# Editing a nanobody against a bacterial histidine kinase domain protein

The target is a bacterial protein containing a signal transduction histidine kinase dimerisation/phosphoacceptor domain.

Target sequence: MDINIVRHCLHELNNYITGILGYSQLLAKKEMPEDIKTMVEKINLAANKAADAAKKILAEIHNNNERG

Starting nanobody, numbered sequentially along the chain: EVQLVESGGGLVQTGGSLRLSCTASGSDFNPNFIGWYRQVPGTQYELVAGINDVGSTFYEDSVKGRFTISRDNAKNTLYLQMNSLKPEDTGMYYCAGIDSSGRPLSWGQGTQVTVSS

Folding the sequences together gives this model.
């Protein structure tokens, strides 16, 4: 397994998650019905959790670099 | 309670450069996400670039390779270095974000960027 490919994929994933967070902020600026507003908050929460998971994977790779 | 203040806009010629700053005033600023948005006259707001709480960045395709987002944690300041500017980059630029609770931060007043041909 090539660890550099995994790092690259995780960086790409985090970049897309950052874009999702940015667009959810644009949605939050608009006036919207209460049910739609709740959906936007759930998207934001899910994106934050996804970013957290990617961060944990990167940290684990860093700690286990000799095992490969 | 957190107020974002943009600065650094101006008039530049095509091919020129500008550096925008966004400073958070107030205490306890720790956003999950903060980024730059722009509104070109007659169009909707668009996301230009963003950075999350672990340093991951996002760039809209039209600015990749020309713009660089960065953050100075000690000064609670977000920067946007804009190089190789084009007339299409003209607009009002705002910084905005999402706080640590997942709620939107109030937008700043914006800073105008005008790129002449």

Every structure and outcome here is a computed prediction, and none has been confirmed by experiment.

1. What happens with F33→W/N52→D, in the nanobody's CDR1 and CDR2? The pair is predicted to diminish binding, so the starting design stays. F33 lies against target T18, L21 and G22, and N52 hydrogen-bonds to T18. The variant has no reliable placement, leaving crowding by tryptophan and the new charge as possible causes.

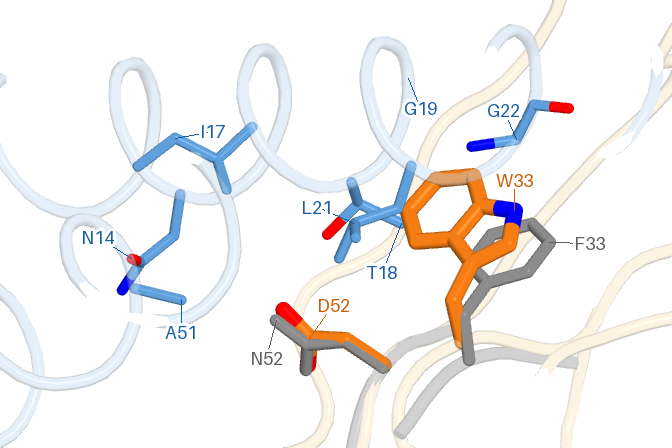
F33→W/N52→D laid onto the earlier pose near target T18, L21 and G22, with old side chains gray, new ones orange and target residues blue. These views use one predicted model apiece and draw its polar contacts as dashes; the text follows the consensus of the predictions, so the two can differ.

2. How does F58→I/I98→L fare? It too is predicted to diminish binding and is dropped. F58 covers target T18, G19 and Y23, while I98, in CDR3, meets target L21 and Q25. Both replacements remain hydrophobic, so shape may matter, but the resulting complex is too uncertain to tell.

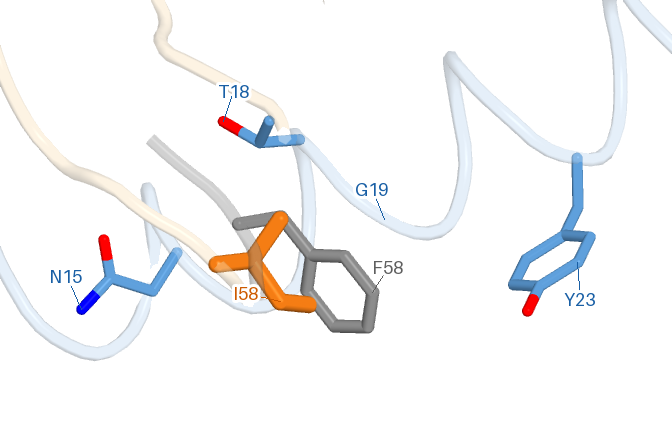
F58→I beside target N15, T18, G19 and Y23.

3. What about N32→S/F58→V? These edits are predicted to boost binding and are carried forward. N32 only grazes target N48, whereas the shorter serine hydrogen-bonds to it. V58 keeps target T18 and G19 but gives up Y23, so an aromatic ring seems dispensable here. Binder R103 and W107 also gain contact with target E41 and Q25, respectively. Neither edit can claim the gain alone.

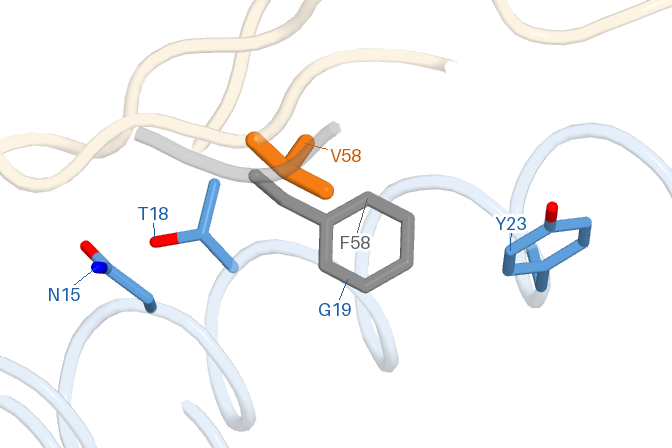
F58→V with target T18, G19 and Y23.

4. What does I51→W/T57→N do in CDR2? Predicted binding diminishes sharply against the best design so far, and the pair is discarded. I51 just brushes target T18, and T57's backbone hydrogen-bonds to target N15. The variant settles into no dependable position; perhaps the bulk or the lost branching reshapes the loop.

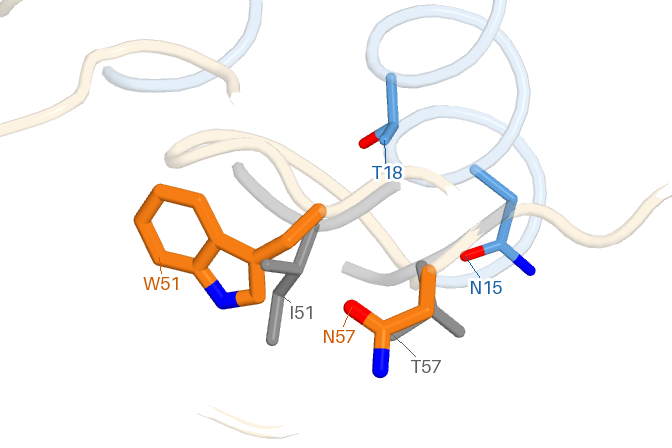
I51→W/T57→N laid onto the earlier pose near target N15 and T18.

5. And S100→I/G102→K, in CDR3? This pair is predicted to diminish binding greatly and is left behind. S100 sits at the fringe of target L45 and N48, while G102's backbone bonds to target N44. The new arrangement is unresolved, but glycine permits bends that lysine resists, which could matter here.

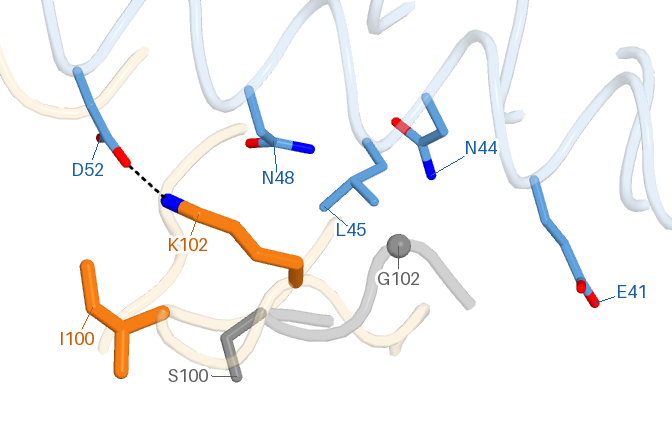
S100→I/G102→K near target N44, L45 and N48.

6. Where does T57→Q/I98→T lead? It is predicted to diminish binding steeply, so neither edit stays. T57 supplies the backbone bond to target N15, and I98 by now rests on target L21, Q25 and N44. Threonine offers less nonpolar surface for that patch, although without a trustworthy complex this explanation is tentative.

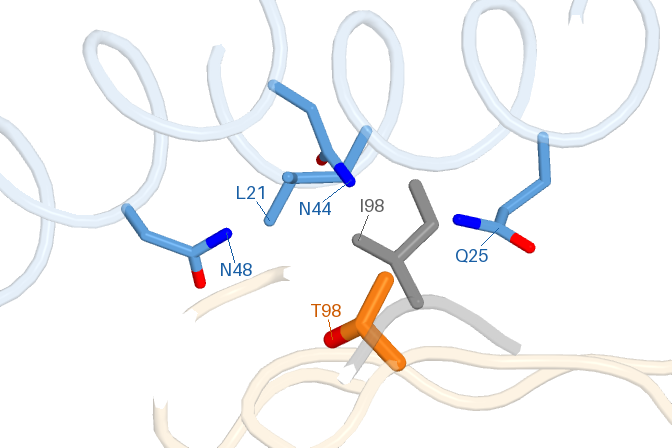
I98→T among target L21, Q25, N44 and N48.

7. What comes of V54→Y/S100→R? A boost in binding is predicted, making this the best design so far. V54 reaches only target K55; tyrosine spreads across A51, D52 and K55 and hydrogen-bonds to D52. R100 turns a marginal contact into a salt bridge with target D52 and a backbone bond to target N48, which binder D99 now bonds to as well. The target's aspartate plausibly suits both new hydrogen-bond donors.

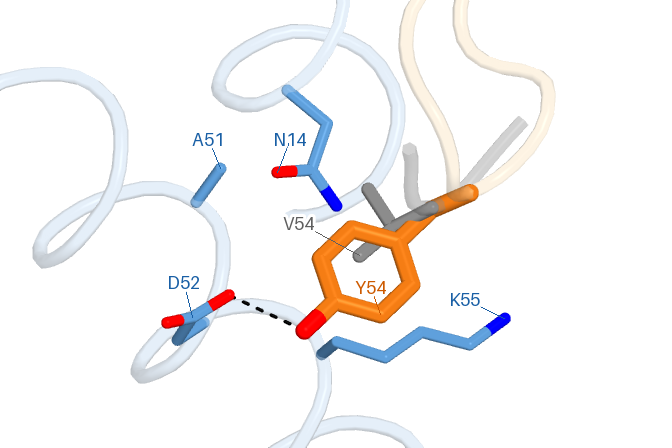
V54→Y beside target A51, D52 and K55.

8. What follows from R100→E/L105→F? The change is predicted to diminish binding and is not kept. Both positions retain their backbone bonds, to target N48 and Q25 respectively, but the salt bridge to target D52 disappears. An acid facing another acid is a likely cause, though F105 may contribute.

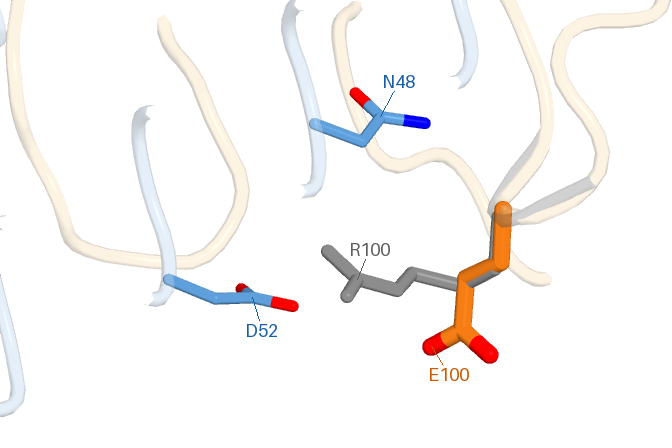
R100→E with target N48 and D52.

9. How does the design respond to F29→V/S56→G? The pair is predicted to boost binding and is adopted. Binder position 29 has no consistent target contact before or after. S56 leans on target N14, whereas G56 forms a backbone bond to target T18, and binder N52 gains a bond to N14 and packing against T18. Glycine may let CDR2 nestle closer, though V29 could act indirectly.

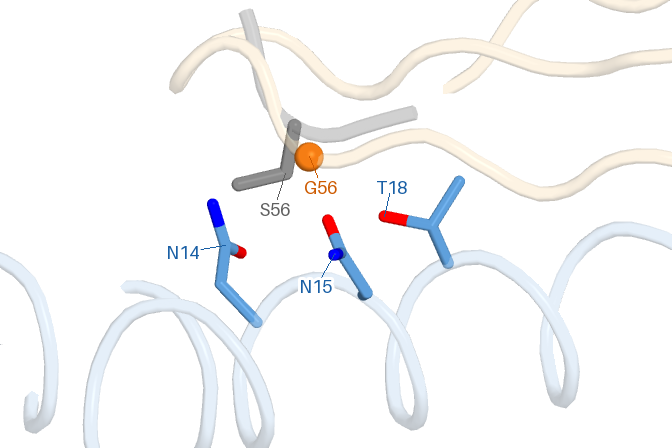
S56→G near target N14, N15 and T18.

10. What is the effect of D99→S/S101→G? Predicted binding is essentially unchanged, and the best design so far stands. S99 preserves the backbone bond to target N48, which needs no acidic side chain. Position 101 only skims target E41 and L45 either way, so there seems little to lose.

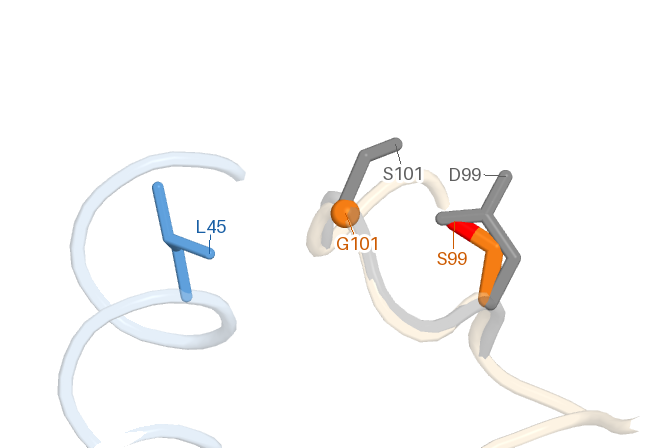
D99→S/S101→G near target L45.

11. What if the pair is I34→M/S101→G? Again predicted binding holds about level, and the edits are set aside. Neither residue at binder position 34 engages the target steadily, and G101 merely brushes target E41, L45 and N48. Two neutral results suggest that the S101 hydroxyl contributes little.

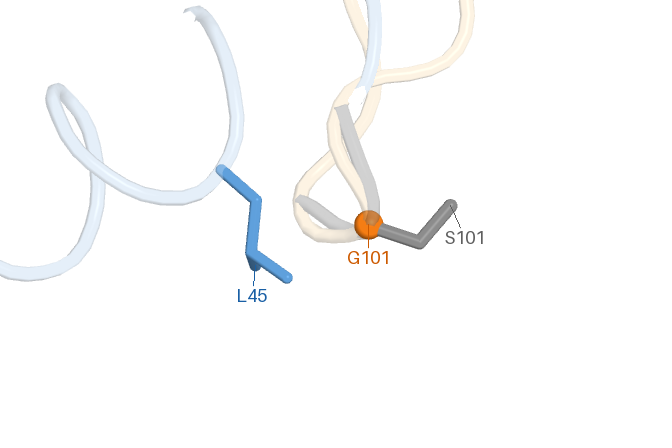
S101→G beside target L45.

12. How does A96→P/I98→Q turn out? It is predicted to diminish binding and goes no further. P96 keeps alanine's contact with target Q25 and adds a backbone bond. Q98 bonds to target N44 but surrenders isoleucine's packing on L21, Q25 and N44. Farther off, binder Y54 loses its contact with target A51 and its bond to D52. The new hydrogen bonds apparently fail to repay these losses.

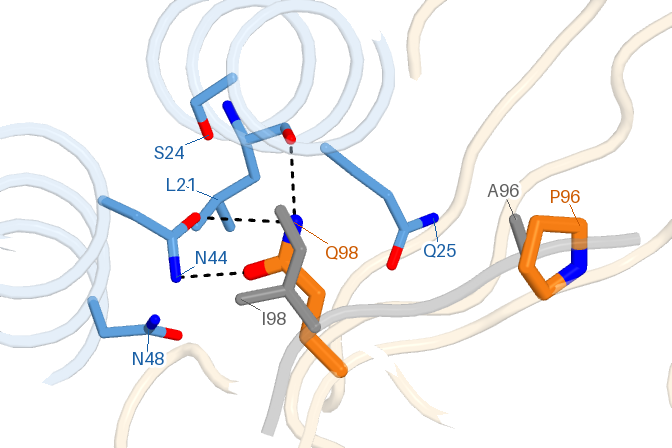
A96→P/I98→Q with target L21, Q25 and N44.

13. What does G56→R/L105→F bring? Binding is predicted to diminish substantially, and the pair is rejected. R56 reaches target H11, N14 and N15, hydrogen-bonding to H11, but forfeits glycine's backbone bond to target T18. That close approach may be worth more than arginine's reach. F105 keeps its backbone bond to target Q25, yet it appears in two losing pairs and cannot be cleared.

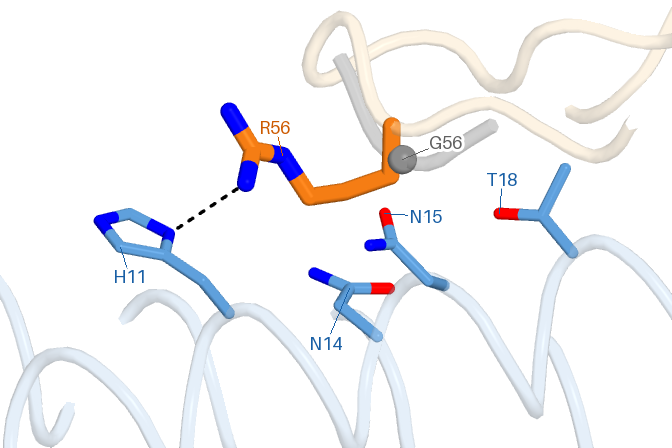
G56→R with target H11, N14, N15 and T18.

14. What happens with D99→N/G102→L? A large drop in binding is predicted, so the best design so far remains. The backbone bonds from position 99 to target N48 and from 102 to target N44 both vanish, although L102 now lies against target L45 and N48. Binder S32 also loses its bond to N48, and I98 slips off target Q25 and N44. As in step 5, a side chain at 102 may disturb the loop's fit.

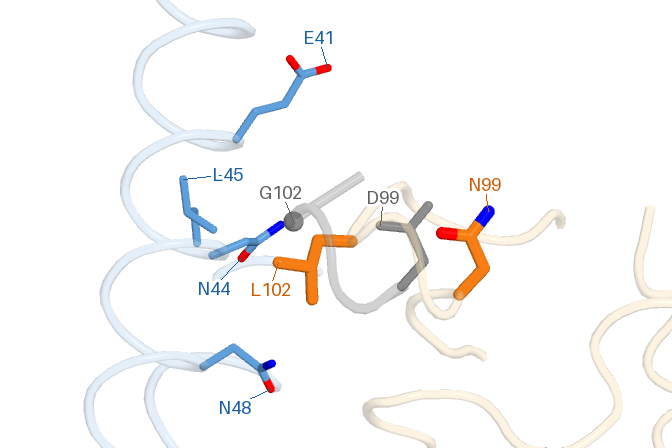
D99→N/G102→L among target E41, N44, L45 and N48.

15. What about G50→Y/D99→K? These edits are predicted to diminish binding severely and are dropped. G50 hardly reaches target T18, while tyrosine covers T18, L21, G22 and Q25. Meanwhile binder F33 loses contact with G22, and N52 no longer packs against T18, suggesting that the ring displaces its neighbours. K99 retains the backbone bond to target N48, though its reversed charge may also count.

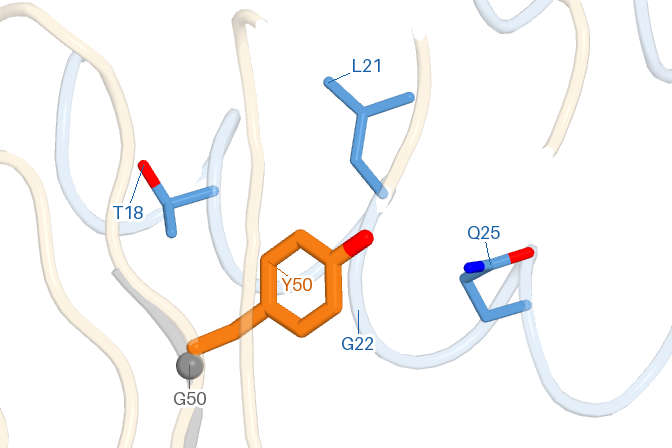
G50→Y against target T18, L21, G22 and Q25.

16. Where does A96→H/S101→D leave the design? The pair is predicted to diminish binding heavily and is not retained. H96 adds a hydrogen bond to alanine's contact with target Q25, but binder G97 and W107 lose their hold on Q25, and P104 leaves target A28. Histidine is probably too large for this spot. D101 remains peripheral, though its charge could be unwelcome near target E41.

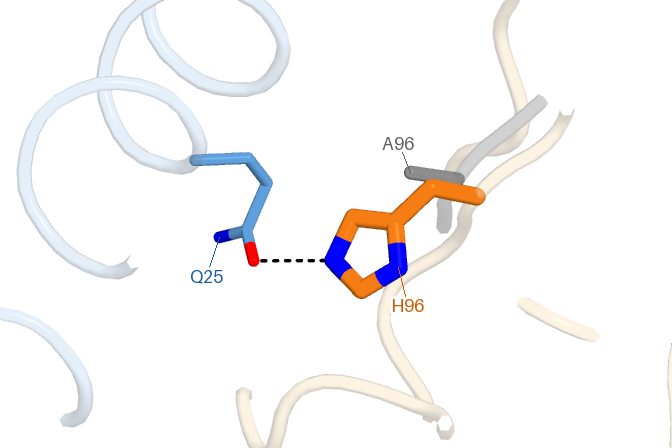
A96→H beside target Q25.

The best design overall comes from step 9 and carries F29→V/N32→S/V54→Y/S56→G/F58→V/S100→R. It is predicted to bind far better than the start, with moderate confidence in the modelled interface.

Final sequence: EVQLVESGGGLVQTGGSLRLSCTASGSDVNPSFIGWYRQVPGTQYELVAGINDYGGTVYEDSVKGRFTISRDNAKNTLYLQMNSLKPEDTGMYYCAGIDRSGRPLSWGQGTQVTVSS

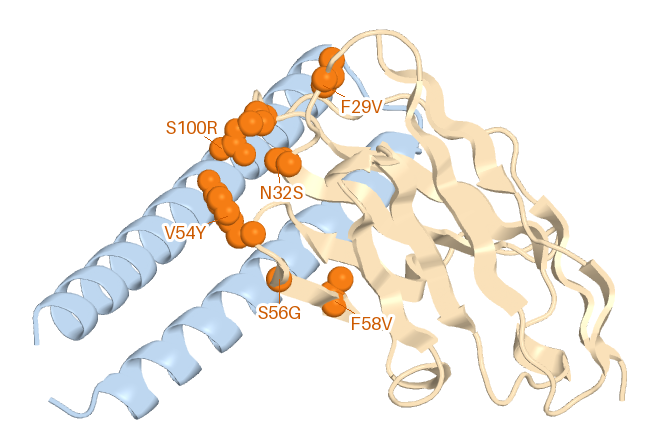
The whole final complex, with the target pale blue, the binder pale orange and side chains that differ from the start as orange spheres.

What does this target want from a binder? The predictions favor hydrophobic and aromatic cover over its helical face from T18 to K29, supplied by binder F33, Y37, Y45, L47, V58, I98, P104 and W107, with Y37 also bonding to the backbone of target G22. Around this they favor polar partners: binder S32 for target N48, binder N52 for target N14 and T18, and a tyrosine at 54 and arginine at 100 for target D52.

They also favor loops that lie close enough for backbone hydrogen bonds: binder 56 and 57 to target T18 and N15, 97 and 105 to Q25, 99 and 100 to N48, and 102 to N44. Small residues at binder 50, 56, 96 and 102 appear to permit this. Because every edit came paired, these preferences are inferences, but the predictions argue against bulk at those four positions, an acid at 100, a polar residue at 98, and new contacts that displace established ones.